The target was thioredoxin from Acinetobacter.

Target sequence: MNTVTEYNENNFQDFEHHSGLAVIRFYAHWCTPCVQSKPTFIRLAQQSSNNIKFGQVNIDQSPILTQRYQIYGLPSILFFDHGQIVKRMTGLLTLQQYIQTLEQLELRSEVDSNLNDHQA

Starting nanobody, numbered sequentially along the chain: EVQLVESGGGVVQPGGSLRLSCAASGFTFGDYAMYWYRQAAGIERELIASIDTVGITYYVDSVKGRFTISRDNSENTMYLQMNSLRAEDTGLYYCAKLKVESTPGVVRFLPGGPVWGQGTLVTVSS

Computed backbone of the complex, before any changes:
Amino acid sequence: MNTVTEYNENNFQDFEHHSGLAVIRFYAHWCTPCVQSKPTFIRLAQQSSNNIKFGQVNIDQSPILTQRYQIYGLPSILFFDHGQIVKRMTGLLTLQQYIQTLEQLELRSEVDSNLNDHQA
Amino acid sequence: EVQLVESGGGVVQPGGSLRLSCAASGFTFGDYAMYWYRQAAGIERELIASIDTVGITYYVDSVKGRFTISRDNSENTMYLQMNSLRAEDTGLYYCAKLKVESTPGVVRFLPGGPVWGQGTLVTVSS
Repeated sequence: MNTVTEYNENNFQDFEHHSGLAVIRFYAHWCTPCVQSKPTFIRLAQQSSNNIKFGQVNIDQSPILTQRYQIYGLPSILFFDHGQIVKRMTGLLTLQQYIQTLEQLELRSEVDSNLNDHQA
Repeated sequence: EVQLVESGGGVVQPGGSLRLSCAASGFTFGDYAMYWYRQAAGIERELIASIDTVGITYYVDSVKGRFTISRDNSENTMYLQMNSLRAEDTGLYYCAKLKVESTPGVVRFLPGGPVWGQGTLVTVSS
């Protein structure tokens, strides 16, 4: 059900304003490992909770975003929580590596929420 | 081995037009996004437009609607059509290609920034 949304300088605010976890890949069409990794990223999105937003940015179409987020290698995968980067990974990743990372981030989000609950 | 040669600059009145060309050699042109930068005196080079390998374009706000980037992969040439030129468009215009190192699992951007041409001067005289 989840899809991977294409983001650029014109619509990136929709990604930044997501109130939960979000995952974005930076890529280029000429980047061989980026092409190789795309099916795995799509599969991750399809298997993930609808509360997690998934997107991608073509660096050739979005040079300002590429510079802002200091993309020095491709593919680059940035994990956001409430609009803040909480994890960065570069290069080819397996589906299992993606899943483990999201599980760890979901647990961190739950812990942070419980720490704000003074009824412990 | 990679060479980028800009041409087409000149002196033009405000409101005028110029068409810049960037001739590329030493790499597979159609496999790379290409970029136009400009540099006014005393200022760092600024990106103004890009075109990717499938022809999708980007423009900074200051040139959007006035400049058009295009490419002809059979001629290994990129173009910048500049219309409605203003005094603030005066500067040295560079085409650029990213400089990268590819490995099986990652493409890494190399230090020193893009590969540049020599630039072509555009002067919009008042």

All structures and effects on binding were computed, not measured.

## Round 1: Position 98

Mutating Leu98 to Tyr in the nanobody's CDR3 left predicted affinity about the same. Leucine had rested against target Trp30, whereas tyrosine made no consistent contact, suggesting that leucine's packing contributed little. The starting design remained the parent sequence.

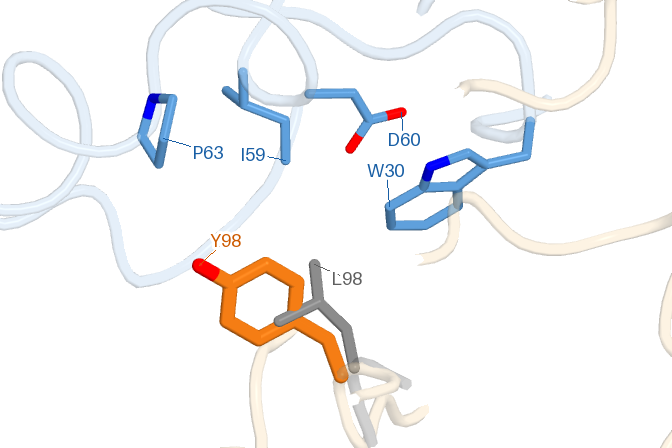
Leu98 to Tyr, with the old side chain in gray, the new one in orange, and target Trp30, Ile59, Asp60 and Pro63 in blue. Dashes in these pictures mark polar contacts in a single prediction; the text goes by what most predictions agree on, which may be fewer bonds.

## Round 2: Positions 54 and 107

Val54 to His in CDR2, together with Val107 to Tyr in CDR3, gave much lower predicted affinity. Val54 had only grazed target His29, while Val107 had nestled against target Trp30, Cys31 and Pro33 and hydrogen bonded, backbone to backbone, with Leu74. The variant could not be placed reliably and was discarded. Crowding by tyrosine was plausible, but the two mutations' effects could not be separated.

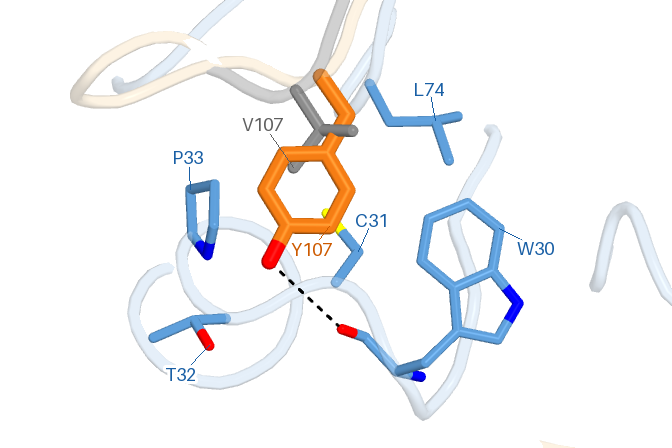
Val107 to Tyr beside target Trp30, Cys31, Pro33 and Leu74.

## Round 3: Position 58

Predicted affinity hardly moved when Tyr58 in CDR2 was mutated to Asn. The ring had lain against target Gln61 and Pro63; asparagine instead touched target His29 and Gln61 and hydrogen bonded to the latter. The polar contact may have offset the lost packing. The parent sequence kept tyrosine.

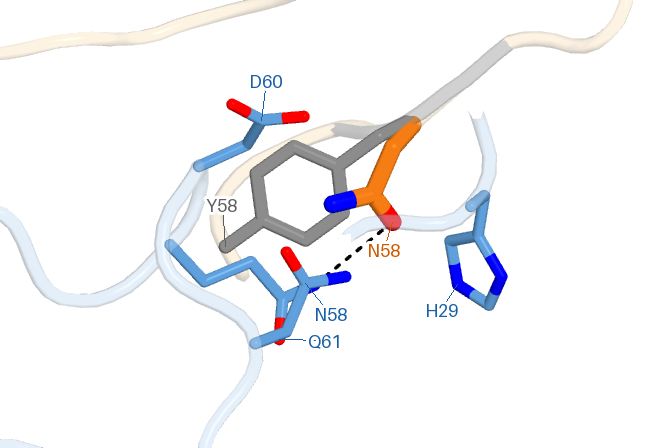
Tyr58 to Asn near target His29, Asp60 and Gln61, with the old binder superimposed on the new pose.

## Round 4: Positions 58 and 109

Combining Tyr58 to Phe with Phe109 to Arg lowered predicted affinity. Phe109, in CDR3, had sat among target Ile59, Ile71, Tyr72 and Leu74, a hydrophobic group probably ill suited to a charged side chain. However, Tyr58 also lost its hydroxyl near target Gln61 and Pro63, and the variant's binding geometry was uncertain, so neither mutation could be singled out. Both were dropped.

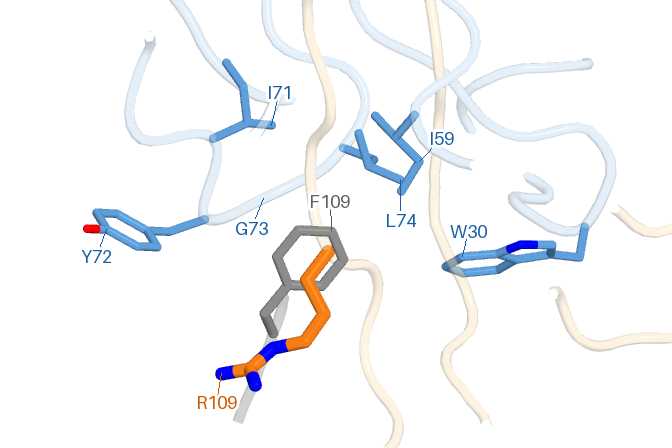
Phe109 to Arg among target Ile59, Ile71, Tyr72 and Leu74, with the variant superimposed on the earlier pose.

## Round 5: Position 53

With Thr53 to Pro in CDR2, predicted affinity was much higher. Threonine had only brushed target His29 and Trp30, but proline settled against Trp30. Its nonpolar ring suits an aromatic surface and restricts the backbone, either of which may have helped in this sequence. The variant became the parent sequence.

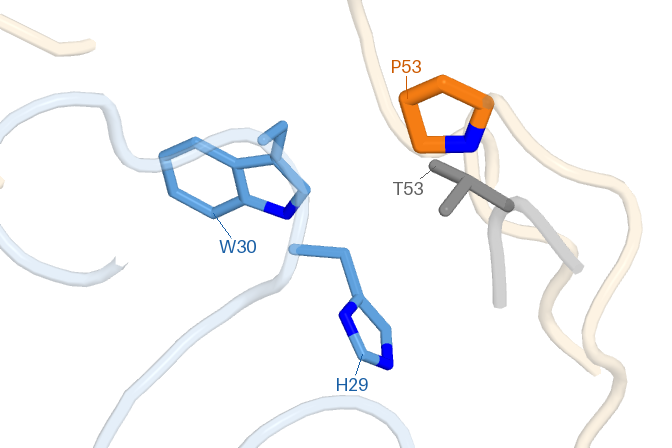
Thr53 to Pro beside target His29 and Trp30.

## Round 6: Positions 56 and 107

Ile56 to His in CDR2 and Val107 to Thr in CDR3 together produced lower predicted affinity. Position 56 had only marginal contact before and after. Thr107 preserved the backbone hydrogen bond to target Leu74 and the contact with Trp30, but lost target Cys31 and Pro33. Replacing a valine methyl with a hydroxyl may have suited this nonpolar patch poorly, although His56 could also have contributed. Neither was retained.

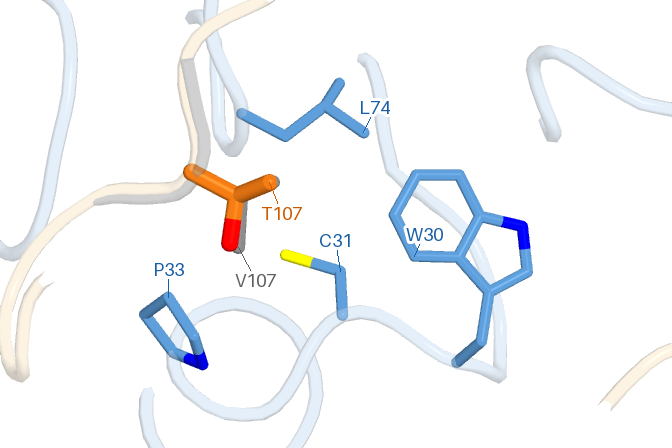
Val107 to Thr with target Trp30, Cys31, Pro33 and Leu74.

## Round 7: Position 114

Mutation of Pro114 to Tyr, late in CDR3, raised predicted affinity. Neither residue touched the target consistently, so the contacts did not explain the gain. An indirect effect on loop shape was one possibility. Tyr114 joined Pro53 in the parent sequence.

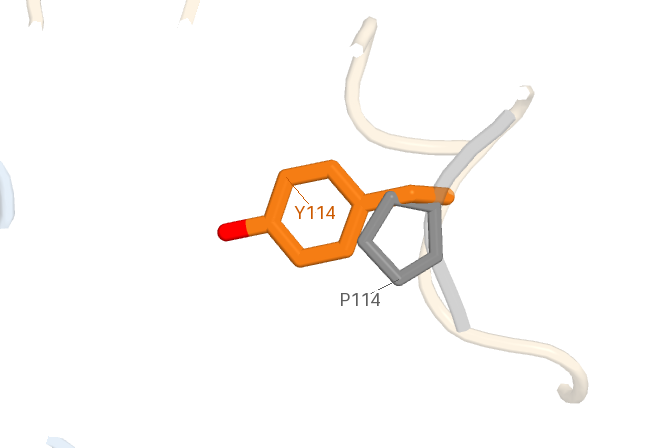
Pro114 to Tyr, with no target residue near enough to be drawn.

## Round 8: Positions 98 and 105

Leu98 to Arg and Gly105 to Asn, both in CDR3, gave higher predicted affinity. Arginine still lay against target Trp30, and its charged tip added a salt bridge to target Asp60. Asn105 kept glycine's backbone hydrogen bond to target Leu92 and also packed against that residue. Binder Phe109 gained contact with Trp30 as well. Either mutation could have supplied the benefit, and both entered the parent sequence.

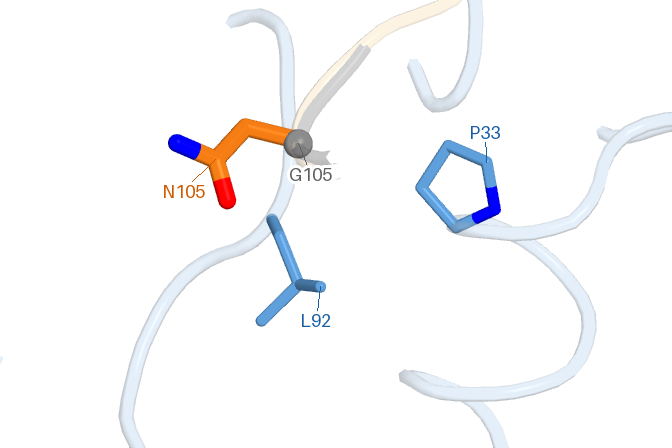
Gly105 to Asn near target Pro33 and Leu92.

## Round 9: Position 106

Changing Val106 to Ile in CDR3 made no appreciable difference to predicted affinity. The longer side chain maintained contact with target Gly91 and also reached Thr90, but that extra packing apparently added little. Valine stayed.

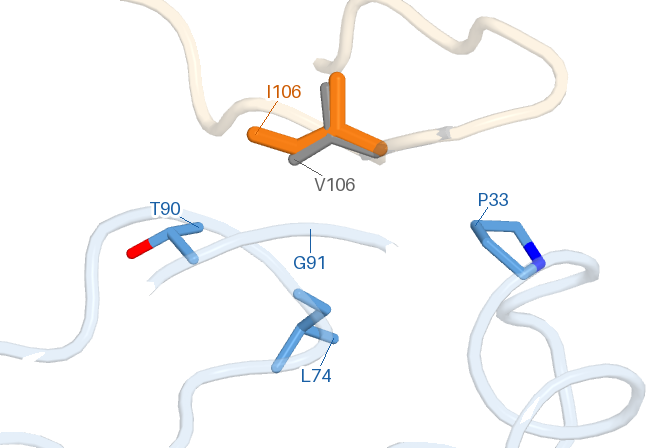
Val106 to Ile beside target Thr90 and Gly91.

## Round 10: Position 35

Tyr35 to Phe in CDR1 sharply lowered predicted affinity. Tyrosine had both packed against target Asp60 and hydrogen bonded to it; without the hydroxyl, the ring scarcely reached it. Binder Arg98 and Phe109 also lost their packing on target Trp30, and binder Thr57 lost its bond to target Gln61. New contacts from binder Ala33, Ser50 and Ile56 did not compensate. The hydroxyl thus appeared to position the wider interface, and Tyr35 was kept.

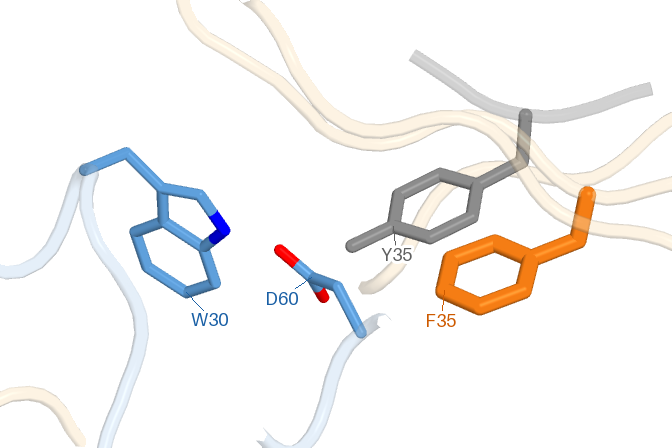
Tyr35 to Phe with target Trp30 and Asp60.

## Round 11: Position 53

Reverting Pro53 to Thr left predicted affinity essentially unchanged. Threonine now packed against target Trp30, as proline did, and binder Asp52 gained a hydrogen bond to target His29. The mutations adopted since round 5 may have made proline dispensable, a reminder that a residue's value can depend on the surrounding sequence. With no gain from reverting, Pro53 remained.

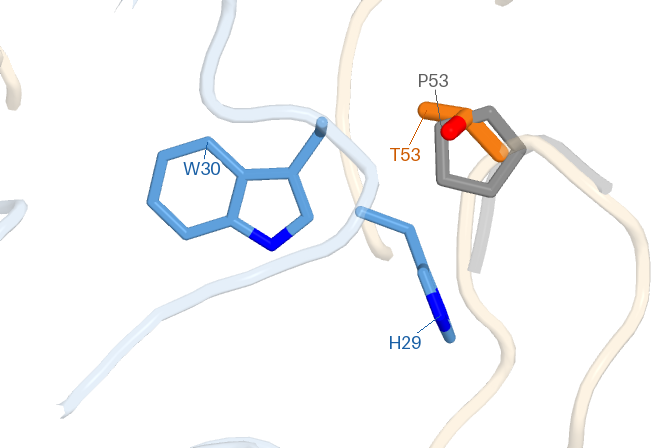
Pro53 to Thr beside target His29 and Trp30.

## Round 12: Position 31

After Asp31 in CDR1 was mutated to Ile, predicted affinity was similar to that of the parent sequence. Both side chains merely skimmed target Trp30, probably too lightly for their different chemistry to matter. The mutation was not adopted.

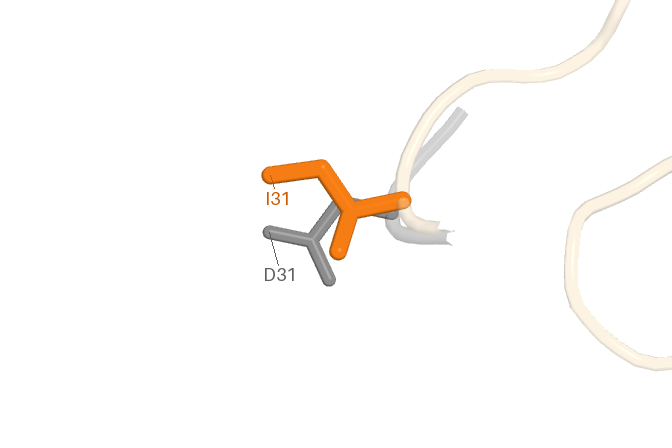
Asp31 to Ile, with no target residue close enough to appear.

## Round 13: Positions 31 and 106

Pairing Asp31 to Ile with Val106 to Ile had little effect on predicted affinity. Ile31 again grazed target Trp30, and Ile106 again touched target Thr90 and Gly91. These individually neutral mutations showed no sign of cooperating, and the parent sequence stood.

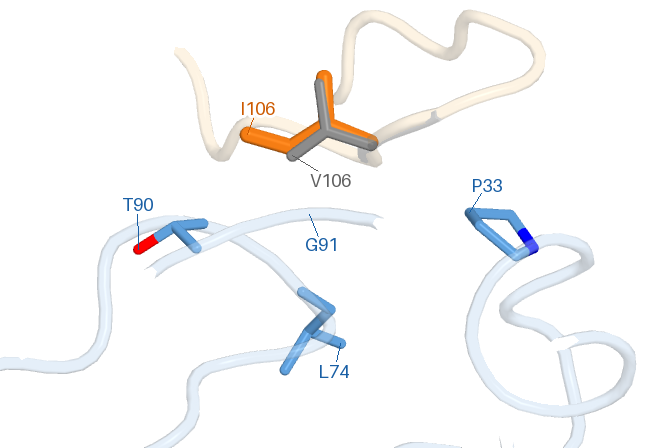
Val106 to Ile near target Pro33, Leu74, Thr90 and Gly91.

## Round 14: Position 58

Tyr58 to Trp resulted in lower predicted affinity. Tryptophan still contacted target Gln61 and Pro63, and binder Ser50 gained a hydrogen bond to the backbone of target Asp60. However, binder Arg98 lost its salt bridge, and binder Phe109 lost contact with target Trp30. The larger ring may have shifted the nanobody at the expense of these CDR3 contacts. Tyrosine was retained.

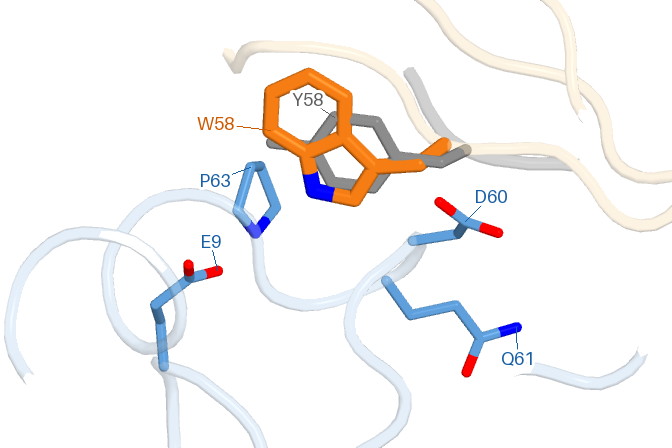
Tyr58 to Trp with target Glu9, Asp60, Gln61 and Pro63.

## Round 15: Position 109

When Phe109 was mutated to Lys, predicted affinity was far lower. Lysine preserved the backbone hydrogen bond and packing with target Tyr72 but lost target Trp30, Ile59, Ile71 and Leu74. A new contact between binder Val106 and target Gly73 did not make up for this. Consistent with round 4, the hydrophobic site seemed to prefer a ring to a flexible, charged chain. Phe109 stayed.

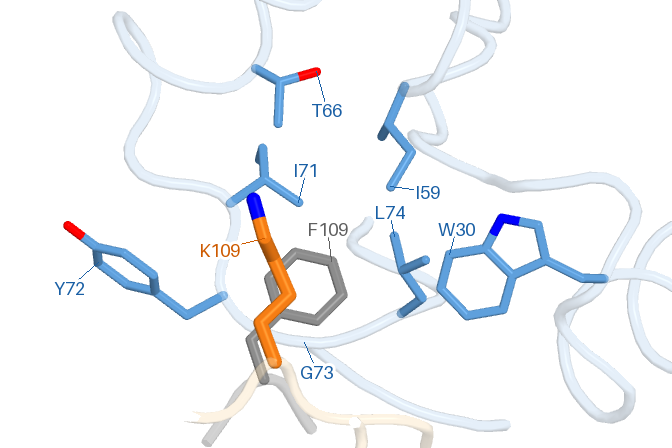
Phe109 to Lys among target Trp30, Ile59, Ile71, Tyr72 and Leu74.

## Round 16: Position 57

Thr57 to Ser in CDR2 lowered predicted affinity. Both residues hydrogen bonded through their backbone to target Gln61, so the contacts offered no explanation. Threonine's branched side chain might have supported the local conformation. The parent sequence was unchanged.

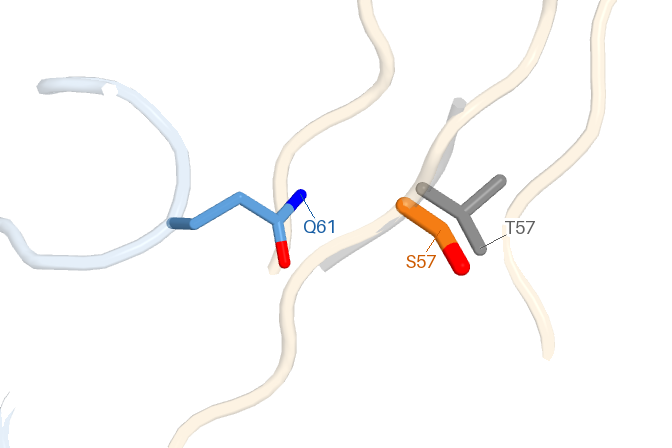
Thr57 to Ser beside target Gln61.

## Round 17: Position 98

Mutating Arg98 to Gly made predicted affinity much lower. Glycine had no side chain to lie against target Trp30 or pair with target Asp60, and no dependable binding arrangement emerged. Because leucine and tyrosine had been tolerated earlier without a salt bridge, lost bulk or added backbone flexibility may also have mattered. Arginine was kept.

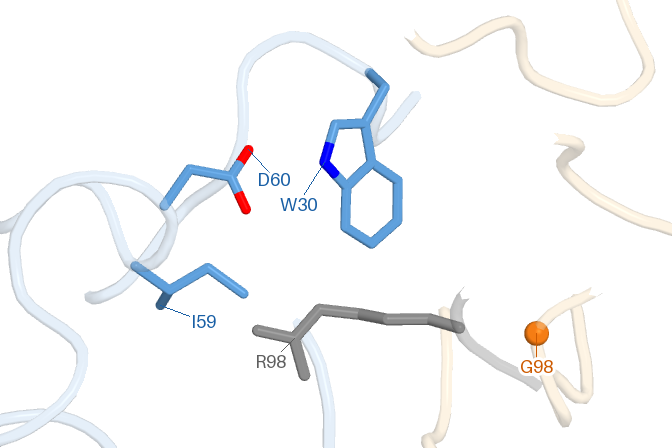
Arg98 to Gly with target Trp30, Ile59 and Asp60.

## Round 18: Position 107

Val107 to Tyr, this time alone, gave far lower predicted affinity. Valine had fitted against target Trp30, Cys31 and Pro33 while its backbone bonded to target Leu74; with tyrosine, the complex could not be modelled with confidence. The site probably lacked room for the ring, which could also account for round 2. The mutation was discarded.

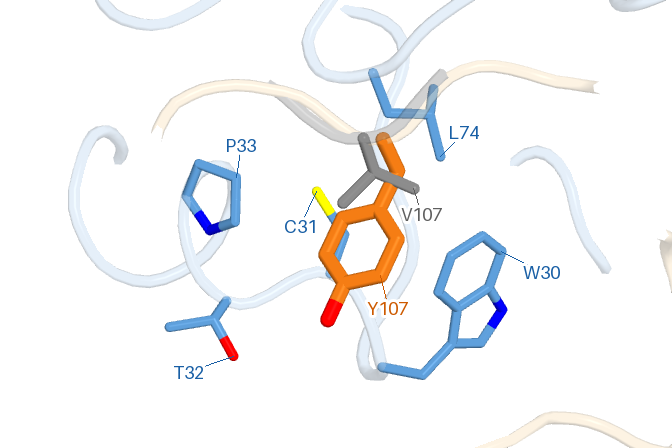
Val107 to Tyr near target Trp30, Cys31, Thr32, Pro33 and Leu74.

## The final design

The best design was the parent sequence established in round 8, carrying Thr53 to Pro, Leu98 to Arg, Gly105 to Asn and Pro114 to Tyr. Its predicted affinity was much higher than that of the starting nanobody, and its interface was modelled with confidence.

Final sequence: EVQLVESGGGVVQPGGSLRLSCAASGFTFGDYAMYWYRQAAGIERELIASIDPVGITYYVDSVKGRFTISRDNSENTMYLQMNSLRAEDTGLYYCAKRKVESTPNVVRFLPGGYVWGQGTLVTVSS

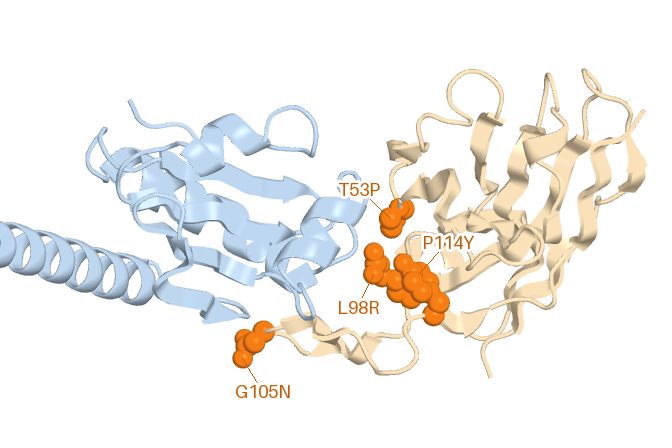
The final complex, with the target in pale blue, the binder in pale orange and the side chains that differ from the start as orange spheres.

The predictions favored a CDR3 whose backbone at positions 105, 107 and 109 hydrogen bonded to target Leu92, Leu74 and Tyr72, respectively. Along it, they preferred a compact, nonpolar valine at 107 and an aromatic phenylalanine at 109. Target Asp60 was best served by the hydroxyl of binder Tyr35 and the positive charge of Arg98, which also lay against target Trp30.

Elsewhere in the binder, they favored threonine over serine at 57, tyrosine or asparagine over tryptophan at 58, and tyrosine over proline at 114. Pro53 helped greatly at first but was later replaceable, Asn105 was never tested alone, and isoleucine at 31 or 106 added nothing. For high predicted affinity, the main things to avoid were a bulky ring at 107, a positive charge at 109, glycine at 98 and loss of the hydroxyl at 35.